The site on this target, a phage integrase central domain-containing protein from Streptomyces, poses an awkward chemical problem. Its helices and loops mix charged side chains with threonines, glycines and a few small nonpolar residues, so an antibody must displace water from a largely polar surface with little hydrophobic area to bury in return.

Target: MKTFARKVDAEAERTKMESRLNDGSYRDPAAARVKFAEVAESWLAAQLRLKRSTRSRYRGVLDVHVIPKWGTTPLDRIHFEDIAEWLADLLSSEATGGRKLSPRSVRKAYVVLSRVLGYAVKARRLAANPAVGVPCRR

Starting antibody Fv: VH: QVQLVQSGAEVKKPGASVKVSCKAFGYTFTEHIMHWVRQAPGQGLEWVGWIYPDDGETRYAQKFQGRVTMTRDTSISTAYMELSRLRSDDTAVYYCARQNHTLLRALDSWGQGTMVTVSS VL: DIQMTQSPSSVSASVGDRVTIACQASQHINYNLNWYQQRPGKAPQLLIYAADSLLSGVPSRFSGSGSGTDFTLTINSLQPEDFATYYCQQSYGTSFTFGGGTKLEIK

Computed backbone of the complex, before any changes:
């Protein structure tokens, strides 16, 4: 039995089913209005082959750094320039209420965001990954 | 189903420390951030901080920086909050609360509260 | 930190009334606003998450609205069990903050 919350699992399955029923293409605009958090939960649920420690790290990065900014944002409203601004803000103690992230932690947040959005592209909810090519220092 | 059970009331003198525990039941303890929130008598809710039980990462409200330490023991699914150099205005009920990632970071389950009284 | 300003601080109303409680954030927080109910001597309980989503089991007379900086909790047709203190709380930043609370009292 999975340890995920039942509500998240049910929403993930419903979203997958809607994509399959509607599709073979990137032409479903309703799929791109889905909020980022919903897709992030589906992406993480799909990572069943990962070690528990790796899944927990992704959960932490999502809950601590990515979801606070992007969780309630519809996929089609996540743009390249907003991602770049967000990454710069994570490095700034003033933007984060007195705690800045190390460049390494900022990169972890970027990688997780990009993987969730890449999953959305593969699931045909988004035509292209807006995180591709965003500058992120090592 | 989800339940957070806190340690009992404490009476302390100014300058002392207190450590409150919060034991989690009914979910995977390491997958959800645990928050601490306090409430002085007759007053509102005040956020103290959170701990991510998986790796122990913490974040504290600036007001408590340097006086609060949050820890956990994952083998017994228990979170701890220790507040040092107590003052009379630290008198409050201290709650633990679980952040639910499926509810967009809302605090969906709360402990019963632990009264901490600081008096000479 | 993101400051949350809640108004009014108290309100007197009768059973059957409609009550509106306001919450304002010091910066744009999208939909990252939650509402809690606290009865005397009890821990807070989540009512609404993500500004407008009712938690399962919460009566439909409760509704939330707003985004950005301005948010509202509305209680239609007050019931005796609704007389409590209500808190808004932002979950946008890495730090959380609560509004000052609104005490809803029976007239």
């Amino acid at each position: 039995m999975k340890t995920f919350a039942r509500k998240v699992d049910a929403e993930a399955e419903r979203t997958k089913m809607e994509s399959r029923l509607n599709d073979g293409s990137y032409r479903d605009p309703a799929a791109a209005r889905v909020k980022f958090a919903e897709v992030a939960e589906s992406w993480l649920a799909a990572q069943l082959r990962l070690k528990r420690s790796t899944r927990s790290r992704y959960r932490g990065v999502l809950d601590v750094h990515v979801i606070p900014k992007w969780g309630t944002t519809p996929l089609d409203r996540i743009h390249f320039e907003d991602i770049a601004e967000w990454l710069a803000d994570l490095l700034s103690s003033e933007a984060t209420g007195g705690r800045k992230l190390s460049p390494r932690s900022v990169r972890k947040a970027y990688v997780v965001l990009s993987r969730v959005l890449g999953y959305a592209v593969k699931a045909r909810r988004l035509a292209a990954n807006p995180a591709v090519g965003v500058p992120c220092r090592r | 189903q989800v339940q957070l059970v806190q340690s009992g009331a404490e009476v302390k003198k100014p300058g002392a420390s207190v450590k409150v525990s919060c034991k989690a039941f009914g979910y995977t303890f390491t997958e959800h951030i645990m928050h601490w929130v306090r409430q002085a008598p007759g007053q509102g809710l005040e956020w103290v901080g959170w701990i991510y039980p998986d790796d122990g990462e913490t974040r504290y409200a600036q007001k408590f920086q340097g006086r609060v330490t949050m820890t956990r023991d994952t083998s017994i699914s228990t979170a701890y909050m220790e507040l040092s150099r107590l003052r009379s205005d630290d008198t409050a009920v201290y709650y633990c609360a679980r952040q639910n990632h499926t509810l967009l970071r809302a605090l969906d389950s709360w402990g019963q509260g632990t009264m901490v009284t600081v008096s000479s | 930190d993101i400051q949350m300003t809640q108004s009014p601080s108290s309100v007197s109303a009768s059973v059957g009334d409609r009550v509106t409680i306001a919450c304002q954030a010091s910066q744009h927080i999208n939909y990252n606003l939650n509402w809690y109910q606290q009865r005397p001597g009890k821990a807070p309980q989540l009512l609404i998450y993500a500004a407008d989503s009712l938690l399962s089991g919460v009566p439909s007379r409760f509704s939330g609205s707003g985004s950005g900086t301005d948010f509202t909790l509305t209680i239609n047709s007050l019931q005796p069990e609704d007389f409590a203190t209500y808190y808004c709380q932002q979950s946008y930043g890495t730090s959380f903050t609560f509004g000052g609370g609104t005490k809803l009292e029976i007239k």

All structures and binding changes here are computed, not measured, and reflect how a structure prediction model rates each variant's interface. H: and L: mark the antibody's heavy and light chains, each numbered sequentially, and unprefixed residues belong to the target. Each mutation is made on the parent, the best design so far.

## Trial 1: H:Leu104 to Lys

Mutating H:Leu104 to Lys in CDR-H3 is predicted to diminish binding sharply. Leucine rests against Ala37, whereas the lysine variant cannot be placed reliably on the target. A charged amine is probably a poor partner for that alanine's methyl group. The starting design remains the parent.

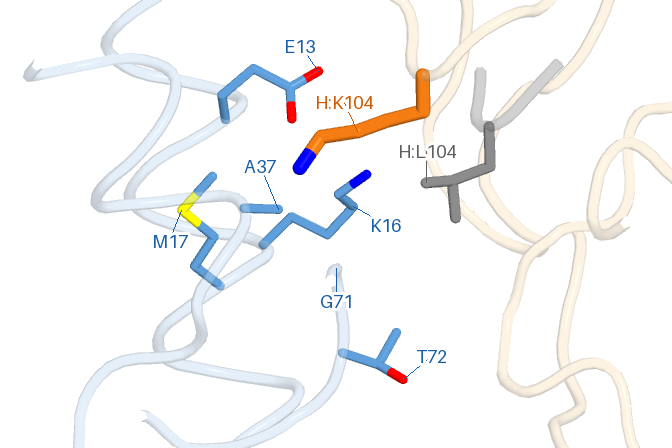
H:Leu104 to Lys, with the old side chain in gray, the new in orange, and target residues including Ala37, Gly71 and Thr72 in blue. Here and below, any dashes link polar atoms that lie close in one sampled model; the text counts only contacts that most of the models share.

## Trial 2: L:Asn30 to Asp

L:Asn30 to Asp, in CDR-L1, scores about level with the parent and is not kept. Both side chains only graze Thr72 and Thr73, which may leave the new negative charge comfortably solvated.

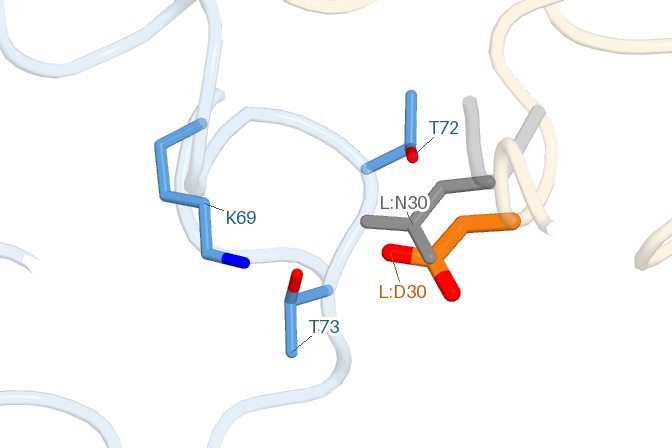
L:Asn30 to Asp, with target Lys69, Thr72 and Thr73.

## Trial 3: H:His101 to Gln

With H:His101 changed to Gln, the design scores far below the parent, so histidine stays. This CDR-H3 ring lies against Arg59, and the glutamine variant has no dependable binding orientation. Flat rings often pack well on arginine, and a flexible amide may be unable to supply that surface.

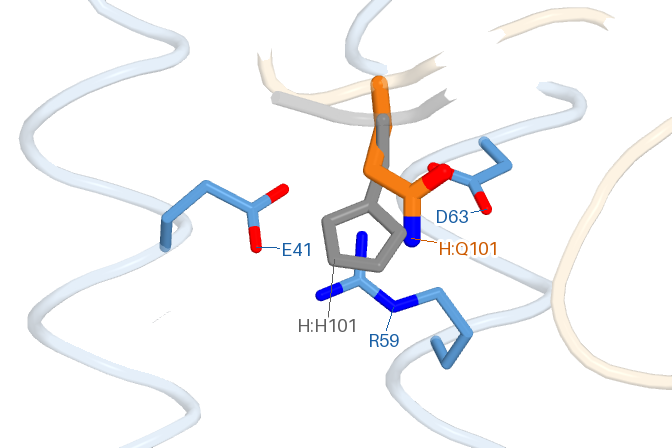
H:His101 to Gln, with target Glu41, Arg59 and Asp63.

## Trial 4: H:Leu103 to Met

Changing H:Leu103 to Met leaves predicted binding essentially unchanged. Neither residue holds a consistent target contact from this CDR-H3 position. Neighbouring H:Leu104 picks up packing on Gly71 and Thr72, but without evident benefit, and the parent stands.

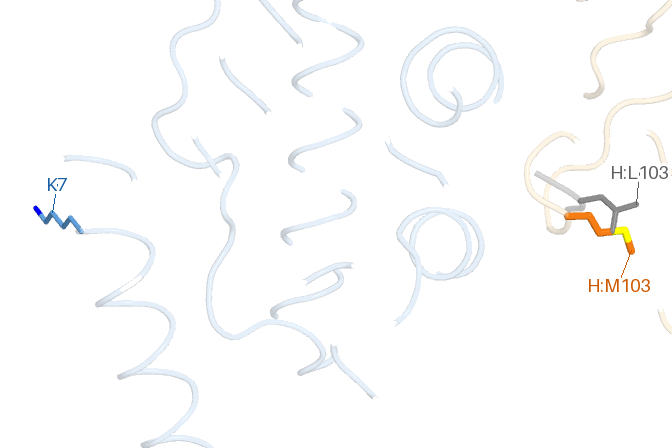
H:Leu103 to Met, with target Lys7.

## Trial 5: H:Arg105 to Asp

H:Arg105 to Asp, also in CDR-H3, is predicted to diminish binding greatly and is dropped. Arginine packs against Ile67 and Pro68, while with aspartate the modelled complex becomes uncertain. The short carboxylate plausibly loses that packing, and its charge may sit badly near Asp63.

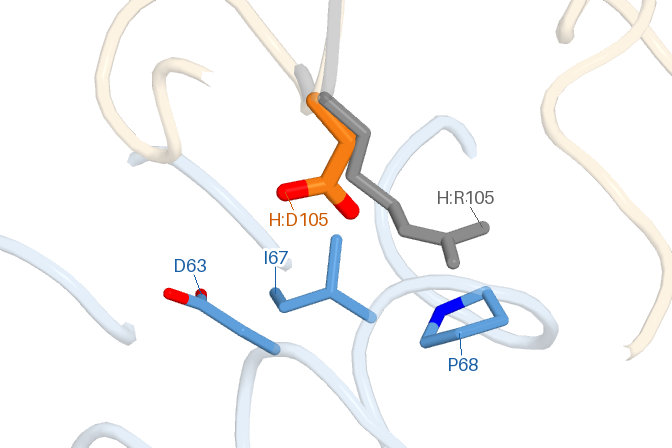
H:Arg105 to Asp, with the variant overlaid on the parent's pose beside target Asp63, Ile67 and Pro68.

## Trial 6: L:Thr94 to Asn

In CDR-L3, L:Thr94 to Asn is predicted to boost binding strongly and gives a new parent. Threonine only brushes Val64 and Thr96, but asparagine hydrogen bonds to the Val64 backbone and packs against Pro68, probably because its amide reaches farther than the hydroxyl.

Elsewhere, L:Asn30 gains a hydrogen bond to Thr73 and L:Tyr31 meets Lys35, while H:Tyr52 and H:Asp54 lose their hydrogen bonds to Ser56. The gain may therefore owe something to this wider adjustment.

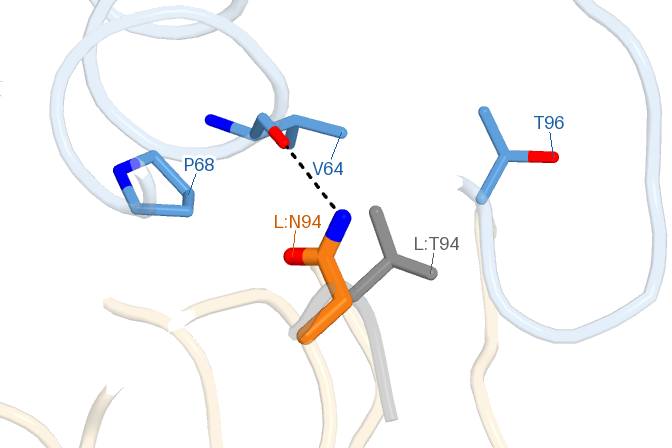
L:Thr94 to Asn, with target Val64, Pro68 and Thr96.

## Trial 7: L:Asn32 to Gln

Lengthening L:Asn32 to Gln in CDR-L1 scores far below the parent and is discarded. Asparagine both hydrogen bonds to Thr72 and packs against it, whereas glutamine yields no convincing docked arrangement. Since both carry an amide, the extra methylene likely spoils a close fit.

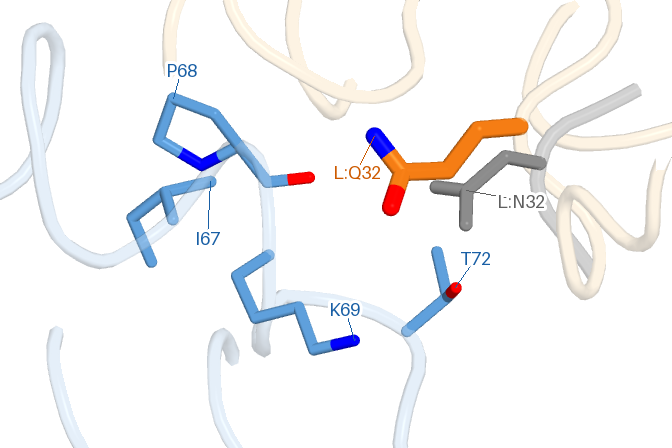
L:Asn32 to Gln, with target Ile67, Pro68, Lys69 and Thr72.

## Trial 8: H:Arg105 to Gln

The mutation H:Arg105 to Gln is predicted to diminish binding severely, so arginine remains. Glutamine still touches Ile67 and both packs on and hydrogen bonds to Asp63, but it gives up Pro68. Packing also disappears between H:Tyr52 and Val64, L:Tyr31 and Lys35, and L:Asn32 and Thr72, although H:Tyr52 regains its bond to the Ser56 backbone.

Neutral and acidic replacements both fare badly, suggesting that arginine's length, positive charge or both matter. New hydrogen bonds need not repay lost packing.

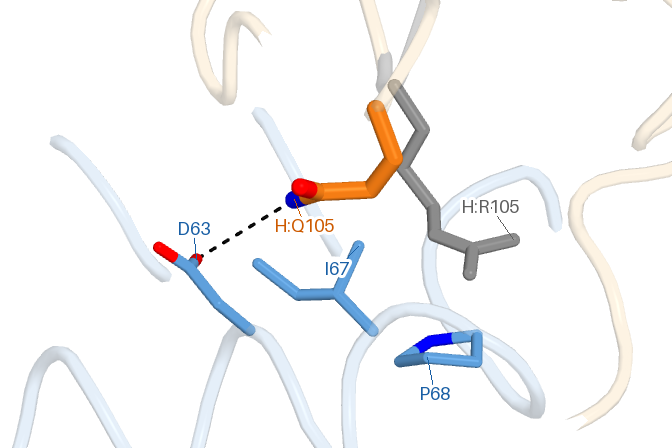
H:Arg105 to Gln, with target Asp63, Ile67 and Pro68.

## Trial 9: L:Gly93 to Leu

L:Gly93 to Leu, in CDR-L3, scores above the parent and is carried forward. The main-chain hydrogen bond with Pro68 survives, and the new side chain lies against Lys69. Lysine's methylene groups offer nonpolar surface, which may explain why leucine suits it. H:Tyr52 recovers its bond to the Ser56 backbone, while L:Asn94 loses its Val64 bond and Pro68 packing.

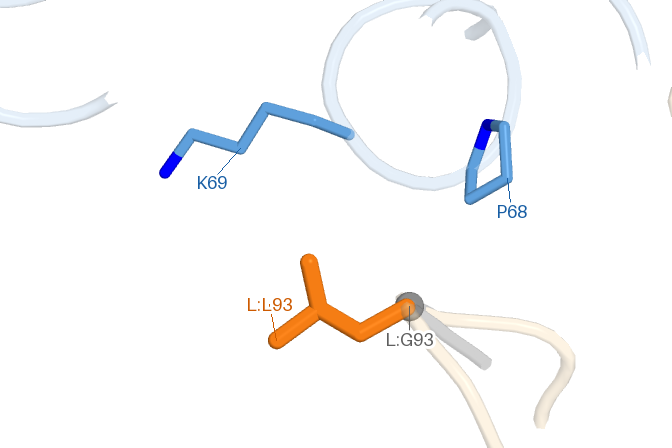
L:Gly93 to Leu, with target Pro68 and Lys69.

## Trial 10: L:Asn94 to His

Predicted binding hardly moves when L:Asn94 is mutated to His, and asparagine is retained. In this parent it sits against Gly98, whereas histidine skims Thr96 and Gly97, and the H:Tyr52 bond to Ser56 lapses. With L:Leu93 present, the interface apparently does not depend specifically on asparagine here.

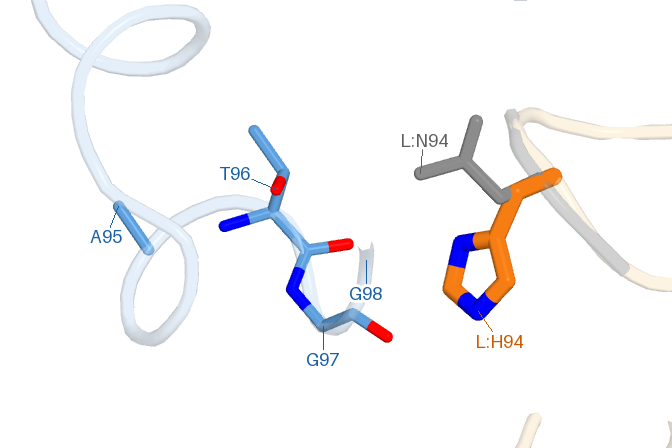
L:Asn94 to His, with target Ala95, Thr96, Gly97 and Gly98.

## Trial 11: H:Leu104 to Phe

H:Leu104 to Phe is predicted to boost binding, and this variant becomes the parent. Leucine touches Ala37 and Thr72. Phenylalanine keeps both and extends to Lys35, Glu38 and Gly71. The broad, uncharged ring probably covers this patch more fully, outweighing the loss of the H:Tyr52 bond to Ser56.

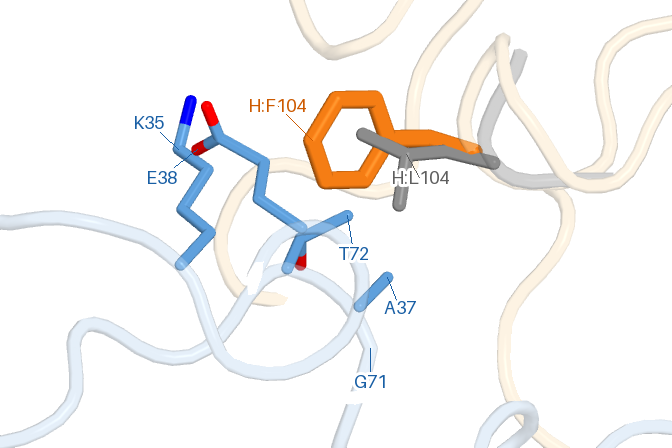
H:Leu104 to Phe, with target Lys35, Ala37, Glu38, Gly71 and Thr72.

## Trial 12: H:Phe104 to Tyr

Going from H:Phe104 to Tyr scores on a par with the parent, which is kept. Tyrosine covers the same patch apart from Glu38, and L:Asn94 gains a hydrogen bond to the Thr96 backbone. The ring seems to do the work, since the added hydroxyl finds no bonding partner on the target.

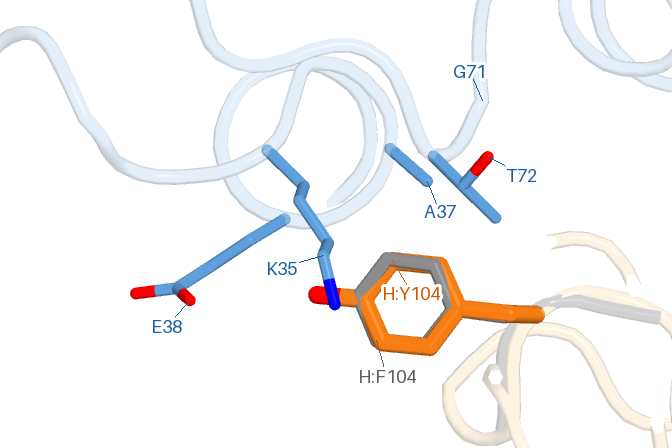
H:Phe104 to Tyr, with target Lys35, Ala37, Glu38, Gly71 and Thr72.

## Trial 13: L:Ser95 to Leu

L:Ser95 to Leu, in CDR-L3, makes little difference to predicted binding and is not adopted. Serine has no lasting target contact, while leucine reaches Gly97. L:Asn94 returns to its Val64 bond and Pro68 packing but leaves Thr96. These contacts do not explain the lack of gain.

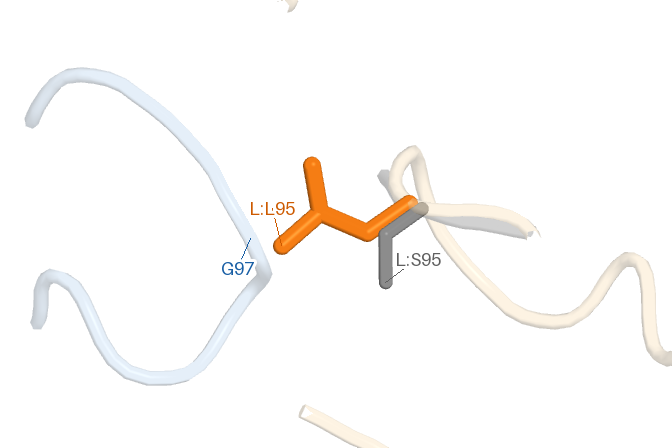
L:Ser95 to Leu, with target Gly97.

## Trial 14: H:Phe104 to Arg

Mutating H:Phe104 to Arg scores far below the parent, so phenylalanine stays. The antibody shifts on the target, and arginine leaves the ring's patch to pack against Met17 and Glu41, forming a salt bridge with the latter. L:Asn30 also loses its bond to Thr73. As with lysine, a flexible cation seems ill suited to the surface around Ala37, and the salt bridge does not compensate.

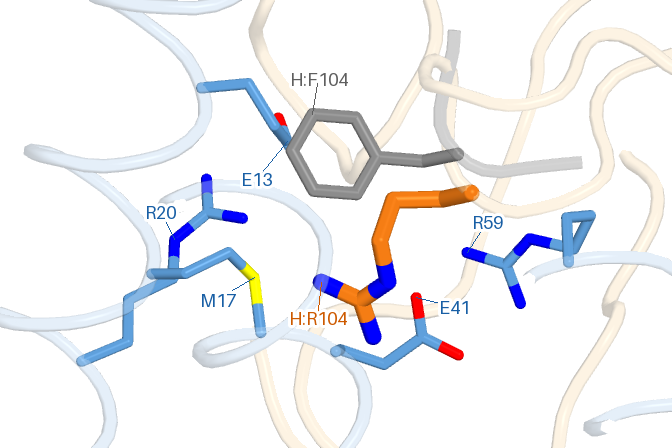
H:Phe104 to Arg, with the parent overlaid on the new pose near target residues including Met17, Glu41 and Arg59.

## What this target wants

The best design carries L:Thr94 to Asn, L:Gly93 to Leu and H:Leu104 to Phe. It scores far above the start, and its interface is modelled with confidence.

Final Fv: VH: QVQLVQSGAEVKKPGASVKVSCKAFGYTFTEHIMHWVRQAPGQGLEWVGWIYPDDGETRYAQKFQGRVTMTRDTSISTAYMELSRLRSDDTAVYYCARQNHTLFRALDSWGQGTMVTVSS VL: DIQMTQSPSSVSASVGDRVTIACQASQHINYNLNWYQQRPGKAPQLLIYAADSLLSGVPSRFSGSGSGTDFTLTINSLQPEDFATYYCQQSYLNSFTFGGGTKLEIK

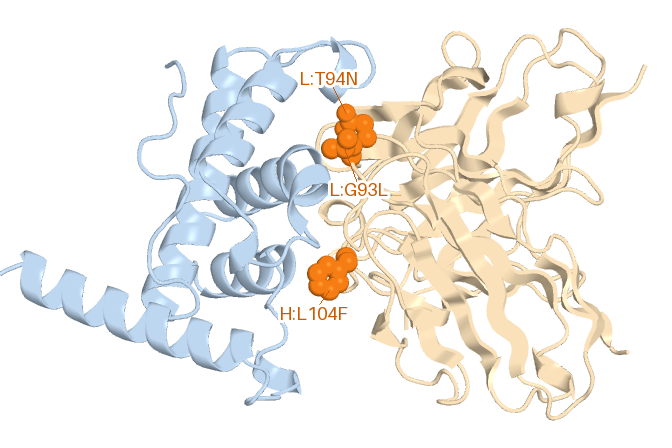
The whole final complex, with the target in pale blue, the antibody in pale orange, and side chains that differ from the start as orange spheres.

In CDR-H3, the predictions favor an uncharged aromatic, Phe or Tyr, at H:104 over the patch around Ala37 and Thr72. They also favor the H:His101 ring against Glu41 and Arg59, and the long H:Arg105 against Ile67 and Pro68. H:Ile33, H:Trp50 and H:Tyr52 together cover Gly60, Asp63 and Val64, though their importance is untested.

In the light chain, the predictions favor the short amide of L:Asn32 at Thr72 and nonpolar L:Leu93 alongside Lys69. At L:94, asparagine is preferred to threonine, with histidine comparable once L:Leu93 is present. L:30, L:95 and H:103 tolerate the replacements tried without benefit. The changes to avoid are a positive charge at H:104, glutamine at H:101 or L:32, and a shorter neutral or acidic side chain at H:105, even when they offer a new hydrogen bond or salt bridge.